The target is protein E6 of human papillomavirus 66: MDSIFSNTQERPRSLHHLSEVLQIPLLDLRLSCVYCKKELTSLELYRFACIELKLVYRNNWPYAVCRVCLLFYSKVRKYRYYKYSVYGATLESITKKQLSDLSIRCYRCQCPLTPEEKQLHCEHKRRFHYIAYAWTGSCLQCWRHTSRQATESTV

The starting binder is a nanobody (VHH): EVQLVESGGGLVQPGRSLTLSCAASGSTVSNYVMGWYRQAPGKQRELVAAIFSGFTNYADSVKGRFTISRDNAKNSIYLQMNSLRPEDTALYYCARDDLSRDYYDYWGQGTQVTVSS

A model of the two together, with the target as the first chain:
């Protein structure tokens, strides 16, 4: 089988770069999940690009991760590698950086947290979690699914 | 109400095998993350094996020796434990977890596995 990329310098790591190299609109790319082998939907491709996940190459062929597998393996990662949780002020003290300067992903869905989402953790006394050598928190979408303040609009 | 009932624990000699069973009622086991956890005295509970659809994950310490499986018709999950070692001695729990939520798990009461000569 011919590889679509004959050398390593042609290997795009992002969906945007892959779209540019192949001259195919991003949402028209046909990529499979590296775990379950199912083809990603256009919505899954959009989300993969928006959260800036990197492509995985197997036998010089690019793969992505579907939402179901991403959620499953994120949950396993938490179960296996959770260490402890701290409040935002403590996190800033430990890292010697402001929250706005920290790259923090949601531990459930891997979305990068916005500055507003990071600040909301402080306002609502929510902790950040150290999982697999990375600081994580909850994005607003996953925060609402904890049913603490769930409403009809979020179900 | 959801109930998970573990069985199959016991006292065995090193190198022997056991099969743990977890029967669910009040909910199906399909479409949920199901797992086996263990807790030795004075230690934190750890994930031994998890299953979701056709995917499995194992702790490094049990890979190649333990196998998790699911039987949807019997609404049950199993843990086949081969080549048991003294360090596998623990209280083993079955758990159900919703893939899309993060606030509550359902847990069984546990079944004791003791590996000793």
């Amino acid at each position: 089988m011919d590889s679509i990329f004959s050398n390593t310098q042609e290997r795009p790591r992002s969906l945007h770069h892959l779209s540019e190299v192949l001259q195919i609109p991003l949402l028209d790319l046909r990529l499979s999940c590296v775990y379950c082998k199912k083809e990603l939907t256009s919505l899954e491709l959009y989300r993969f690009a928006c959260i800036e996940l990197k492509l995985v190459y197997r036998n010089n062929w690019p793969y992505a991760v579907c939402r179901v597998c991403l959620l499953f393996y994120s949950k396993v990662r938490k179960y296996r590698y959770y260490k402890y949780s701290v409040y935002g002020a403590t996190l800033e003290s430990i890292t010697k950086k402001q929250l706005s300067d920290l790259s923090i992903r949601c531990y459930r869905c891997q979305c990068p947290l916005t500055p507003e989402e990071k600040q909301l953790h402080c306002e609502h006394k929510r902790r950040f979690h150290y999982i697999a050598y990375a600081w994580t928190g909850s994005c607003l979408q996953c925060w609402r699914h904890t049913s603490r303040q769930a409403t009809e609009s979020t179900v | 109400e959801v109930q998970l009932v573990e069985s199959g624990g016991g006292l065995v000699q090193p190198g022997r095998s056991l099969t743990l069973s977890c029967a669910a009622s009040g909910s199906t086991v399909s479409n949920y993350v199901m797992g086996w956890y263990r807790q030795a005295p004075g230690k934190q509970r750890e994930l031994v094996a998890a299953i979701f659809s056709g995917f499995t994950n194992y702790a490094d310490s049990v890979k190649g020796r333990f196998t998790i499986s699911r039987d949807n018709a019997k609404n049950s999950i199993y843990l086949q434990m081969n080549s048991l070692r003294p360090e596998d001695t623990a209280l083993y729990y079955c758990a159900r977890d919703d893939l899309s939520r993060d606030y509550y798990d359902y847990w069984g009461q546990g079944t004791q596995v003791t590996v000793s000569s």

The site on E6 centres on a helical stretch from Val68 to Arg80, which mixes hydrophobic, aromatic and basic side chains. Cys36, Tyr107, Arg108 and part of the C-terminal region complete it. Every structure and binding outcome here is predicted rather than measured.

Numbering is sequential along each chain, with no antibody scheme, and residues belong to the nanobody unless assigned to E6 or the target. Each variant is built on and compared with the incumbent, the best design so far. The starting design has no reliably modelled position on E6.

## Variant 1: two glycines

What follows from changing Asp97 to Gly and Arg101 to Gly, both in CDR3?

Predicted binding is reduced, and the starting design stays. Glycine removes both charges and may loosen the loop, but neither design docks reliably enough for contacts to explain the result.

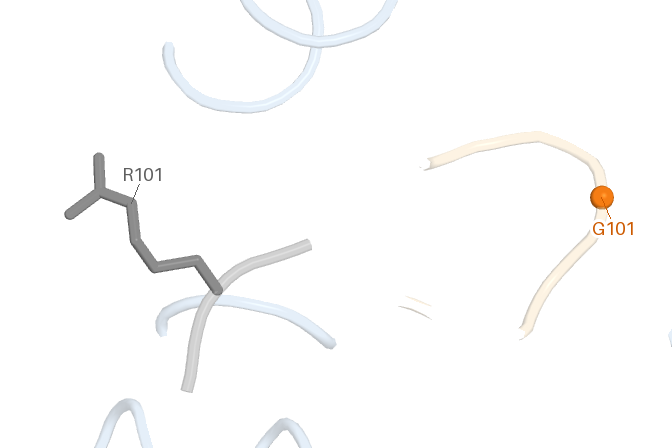
Arg101 to Gly, with the old binder overlaid on the new pose; close-ups show old side chains in gray, new ones in orange and any nearby target residues in blue. Here and below, any dashes link polar atoms that lie close in one sampled model; the discussion ignores those that don't recur across predictions.

## Variant 2: alanine and serine

How do the same positions fare with Asp97 to Ala and Arg101 to Ser?

This pair is also predicted to be damaging and is dropped. Both residues are less flexible than glycine, so losing the original side chains may matter, though there is still no trustworthy interface to inspect.

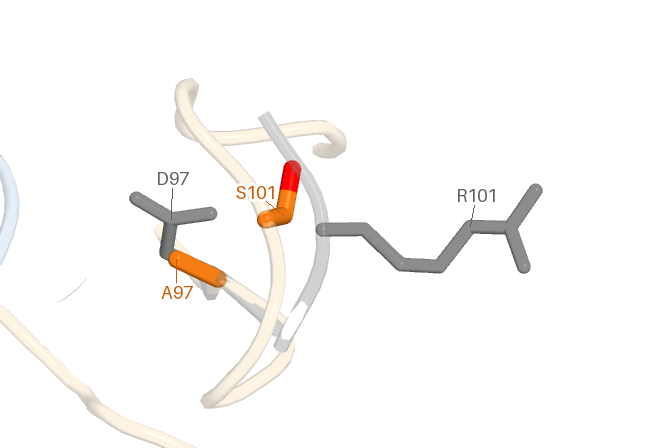
Asp97 to Ala and Arg101 to Ser, with the old binder overlaid on the new pose.

## Variant 3: changes in two loops

What happens when Phe55 to Tyr and Ala59 to Gln in CDR2 join Asp97 to Ile in CDR3?

The incumbent remains, because predicted binding is reduced. CDR2 becomes more polar while CDR3 trades an acid for a branched hydrocarbon. With placement still uncertain, no contact accounts for the loss.

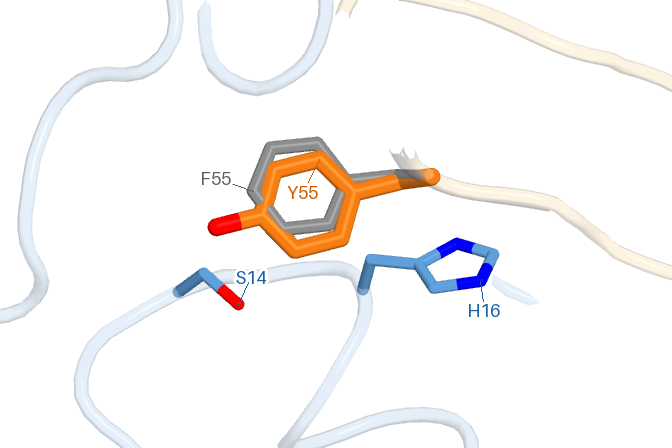
Phe55 to Tyr in overlay, near target Ser14 and His16.

## Variant 4: the middle of CDR3

What is the effect of Asp98 to Pro, Ser100 to Phe and Asp102 to Asn?

The set is predicted to be damaging and is discarded. It removes two negative charges, constrains the backbone and adds an aromatic ring, but yields no dependable pose that could show which change matters.

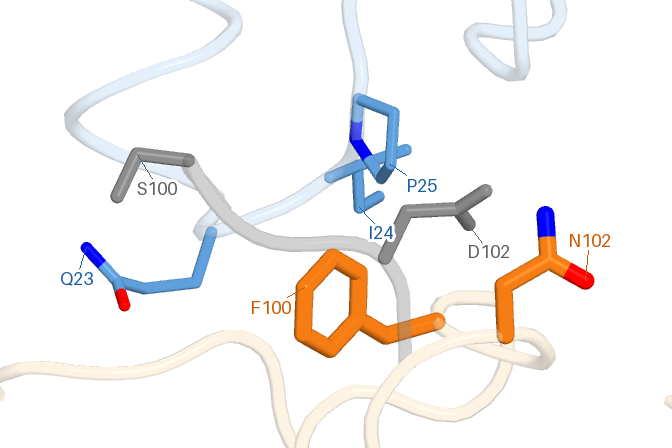
Asp102 to Asn and Ser100 to Phe in overlay, near target Gln23, Ile24 and Pro25.

## Variant 5: two acids and a ring

How does the nanobody respond to Asn57 to Asp in CDR2, with Ser100 to Asp and Tyr104 to Phe in CDR3?

Predicted binding is improved, and all three changes carry forward. A credible pose now appears, in which Asp57 rests against target Phe72, Tyr73 and Val76 and forms a salt bridge with target Arg80. Asp100 only grazes target Gln149, and Phe104 has no consistent partner. The new charge pair is the likeliest explanation, although Asp57 is not tested alone.

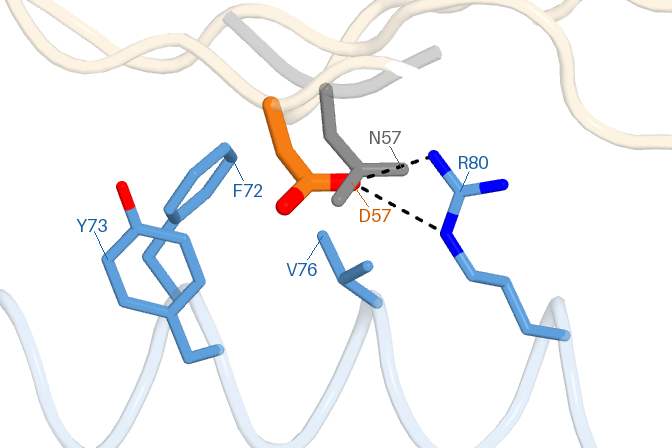
Asn57 to Asp beside target Phe72, Tyr73, Val76 and Arg80.

## Variant 6: leucine and proline

What comes of pairing Phe55 to Leu in CDR2 with Asp98 to Pro in CDR3?

The pair is predicted to be strongly advantageous, giving a new incumbent. Phe55 lies against target Cys36, Val68, Cys69 and Phe72, whereas Leu55 keeps only the latter two. Asp98 has no stable contact, and Pro98 just brushes target Lys75.

These contacts hardly explain so large a gain. Leucine may fit the helix more comfortably, or proline may steady CDR3. Pro98 also appears in the rejected variant 4, so any benefit may depend on its surroundings.

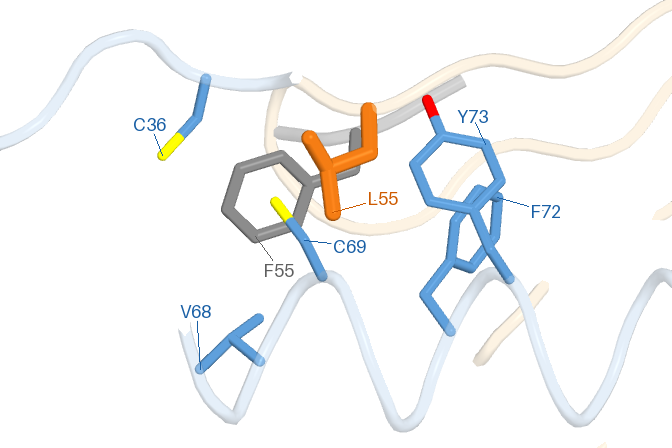
Phe55 to Leu beside target Cys36, Val68, Cys69, Phe72 and Tyr73.

## Variant 7: tyrosine at 55

Where do Leu55 to Tyr, Asp97 to Gly and Arg101 to Gly lead?

They lead to reduced predicted binding and are not kept. Asp97 lies against target Lys75 and Tyr79, making a salt bridge to the first and a hydrogen bond to the second, while Gly97 scarcely reaches that lysine. Gly101 preserves the backbone hydrogen bond to target Lys75, which needs no side chain.

Tyr55 regains target Cys36 and Val68, and Leu47, Asp57 and Asp102 add packing. The lost Asp97 interactions, a looser loop or the bulkier ring may outweigh these additions.

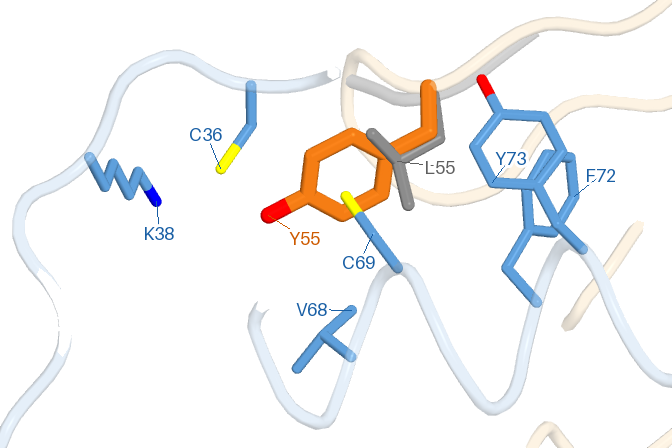
Leu55 to Tyr among target Cys36, Lys38, Val68, Cys69, Phe72 and Tyr73.

## Variant 8: proline at 55

What if Leu55 to Pro accompanies Asp97 to Gly and Arg101 to Gly?

Predicted binding is sharply reduced, so the incumbent stands. The nanobody no longer docks reliably. Only position 55 differs from variant 7, which points to proline for the extra damage. It may distort CDR2 or fail to cover target Cys69 and Phe72 as leucine does.

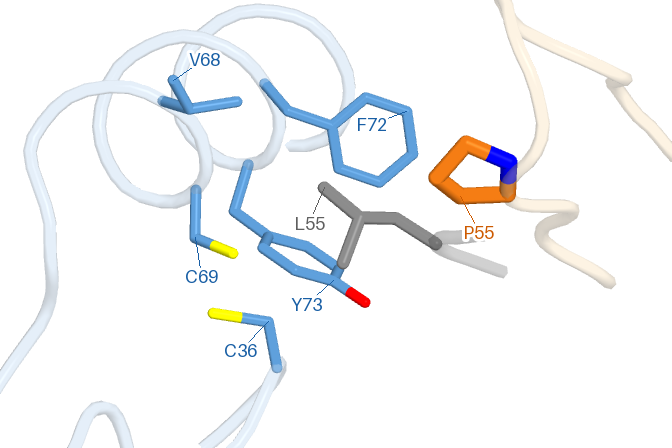
Leu55 to Pro with target Cys36, Val68, Cys69, Phe72 and Tyr73.

## Variant 9: alanine at 55

With Arg101 retained, what do Leu55 to Ala and Asp97 to Gly do?

They are predicted to be severely damaging and are rejected. The pose again becomes uncertain. Alanine is probably too short to replace leucine against target Cys69 and Phe72, and glycine cannot reproduce the side-chain bonds of Asp97. Either loss could contribute.

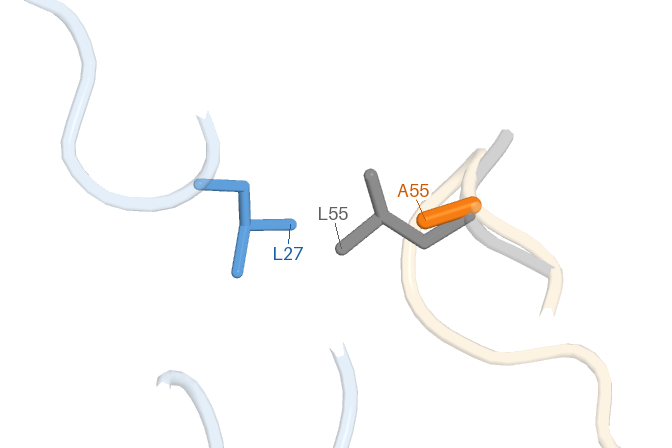
Leu55 to Ala in overlay, near target Leu27.

## Variant 10: moving charges

How does CDR3 take Asp97 to Gln, Asp100 to Trp and Arg101 to Asp?

The set is predicted to be tolerated, with binding essentially unchanged, and the incumbent stays. Gln97 still touches target Lys75 but loses the salt bridge and the hydrogen bond to target Tyr79. Trp100 keeps a backbone bond to target Arg108 and adds packing against target Leu71.

Asp101 retains its backbone bond to target Lys75, pairs with the charge of target Arg108 and meets target Thr146 and Gln149. Framework residues also engage target Tyr79, while Asp102 loses a backbone bond to target Lys78. Gains and losses plausibly cancel.

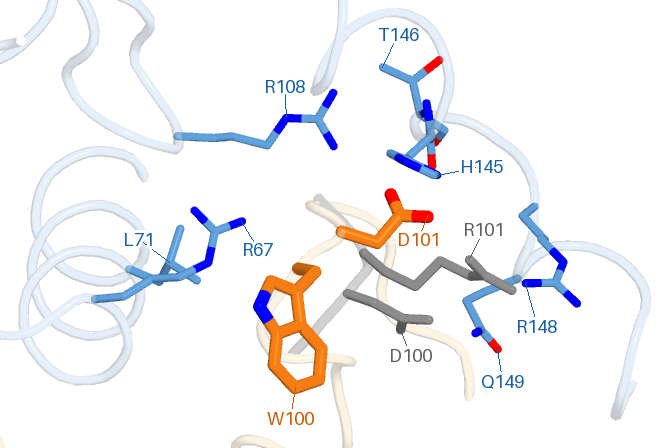
Arg101 to Asp and Asp100 to Trp amid target residues including Leu71, Arg108, Thr146 and Gln149.

## Variant 11: positions 56, 100 and 103

What results from Thr56 to Met in CDR2, plus Asp100 to Tyr and Tyr103 to Ser in CDR3?

Predicted binding is reduced, and none is adopted. Met56 preserves the backbone hydrogen bond to target Tyr73. Tyr100 trades a backbone bond to target Arg108 for contact with target Leu71, and Ser103 gives up one to target Tyr79, merely skimming target Gln149. Arg101 and Asp102 lose backbone bonds too, suggesting a shift in CDR3 that new framework packing cannot offset.

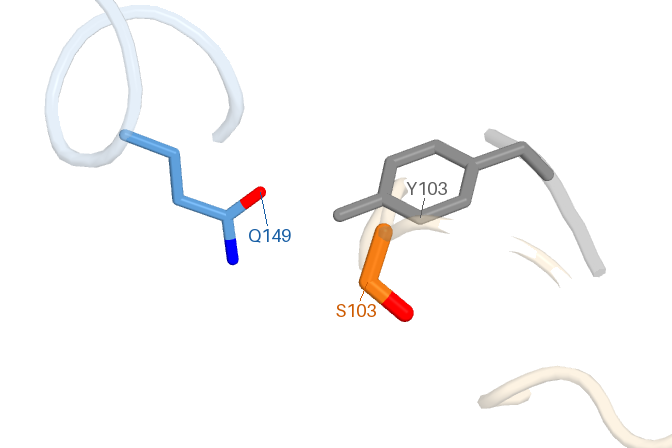
Tyr103 to Ser in overlay, near target Gln149.

## Variant 12: positions 51, 103 and 104

How does Ile51 to Tyr in CDR2 combine with Tyr103 to Ile and Phe104 to Arg in CDR3?

The combination is predicted to be advantageous and becomes the incumbent. Position 51 remains at the fringe of target Phe72. Ile103 loses the backbone bond to target Tyr79 and lightly touches target His145, while the long Arg104 side chain replaces phenylalanine against target Tyr79.

Framework Tyr37 and Arg45 now reach target Val155, which may help. However, the Asp97 salt bridge and the Asp102 backbone bond to target Lys78 disappear, so the contacts explain the gain only partly.

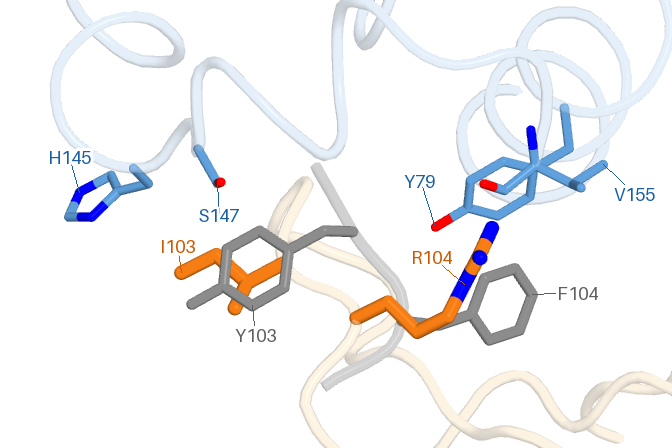
Tyr103 to Ile and Phe104 to Arg in overlay, with target Tyr79, His145, Ser147 and Val155.

## Variant 13: positions 51, 55 and 98

What happens when Tyr51 to Ile, Leu55 to Phe and Pro98 to Asp restore three starting residues?

Predicted binding is greatly reduced, leaving the incumbent in place. Position 51 stays marginal, and position 98 makes a backbone bond to target Lys75 with either residue. Phe55 spreads onto target Cys36 and Val68 again. Meanwhile Val33 loses target Lys75, and the framework exchanges target Val155 for target Tyr79 and Thr154.

Together with variant 6, this suggests that Leu55, Pro98 or both help seat the nanobody.

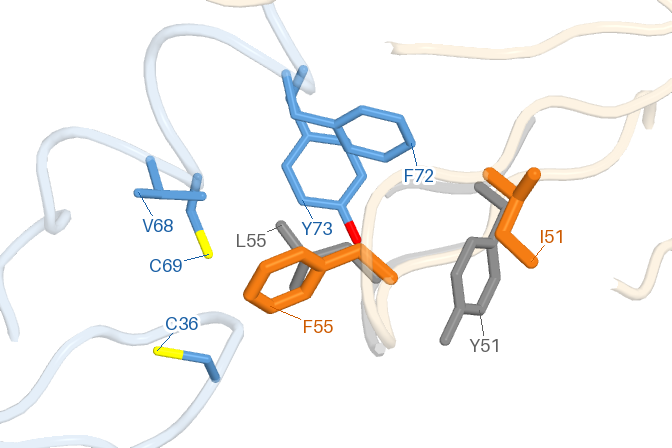
Leu55 to Phe and Tyr51 to Ile with target Cys36, Val68, Cys69, Phe72 and Tyr73.

## Variant 14: positions 50, 52 and 102

What do Ala50 to Ile and Phe52 to Met in CDR2 do alongside Asp102 to Tyr in CDR3?

They are predicted to be highly damaging and are set aside. No reliable pose survives. In the incumbent, Ala50 and Phe52 both meet target Phe72, and Asp102 makes a salt bridge to target Lys78 and hydrogen bonds to target Tyr107 and Thr151. Crowding at 50, losing the ring at 52 or breaking that polar network could each be responsible.

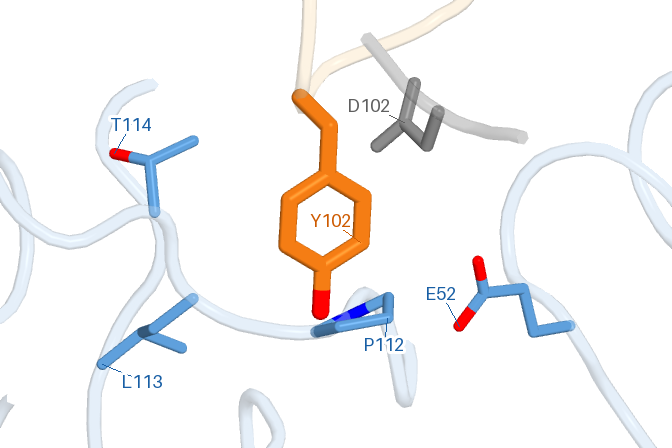
Asp102 to Tyr in overlay, near target Glu52, Pro112, Leu113 and Thr114.

## What the predictions favor

The best design is variant 12: EVQLVESGGGLVQPGRSLTLSCAASGSTVSNYVMGWYRQAPGKQRELVAAYFSGLTDYADSVKGRFTISRDNAKNSIYLQMNSLRPEDTALYYCARDPLDRDIRDYWGQGTQVTVSS

It carries Tyr51, Leu55, Asp57, Pro98, Asp100, Ile103 and Arg104. Its interface is confidently modelled, and predicted binding is greatly improved over the start.

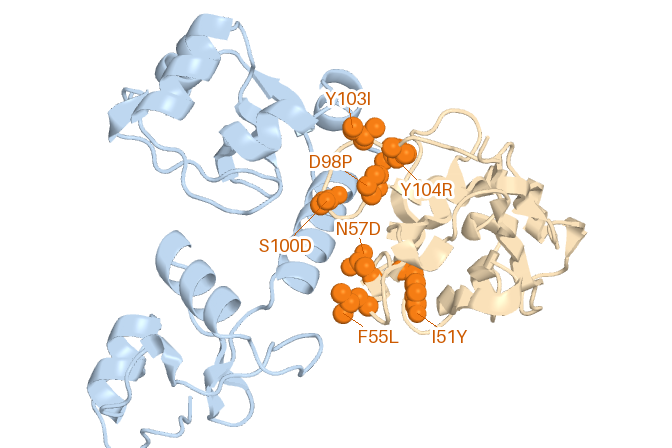
The final complex, with E6 in pale blue, the nanobody in pale orange and side chains that differ from the start as orange spheres.

The predictions favor a hydrophobic cluster around target Phe72, built from Val33, a small Ala50, an aromatic Phe52, and Leu55 and Leu99. They favor acids facing nearby basic residues, with Asp57 at target Arg80 and Asp102 at target Lys78. Asp97 and Arg104 engage target Tyr79, backbone bonds from positions 98, 100 and 101 hold CDR3 against target Lys75 and Arg108, and the framework covers target Val155.

Because changes come in groups, most single-residue preferences remain inferences. The predictions support keeping Leu55 with Pro98, and a polar side chain at 97. They argue against aromatic rings, alanine or proline at 55, glycine at 97, replacing positions 50, 52 and 102 together, and gaining extra packing at the expense of several CDR3 backbone bonds.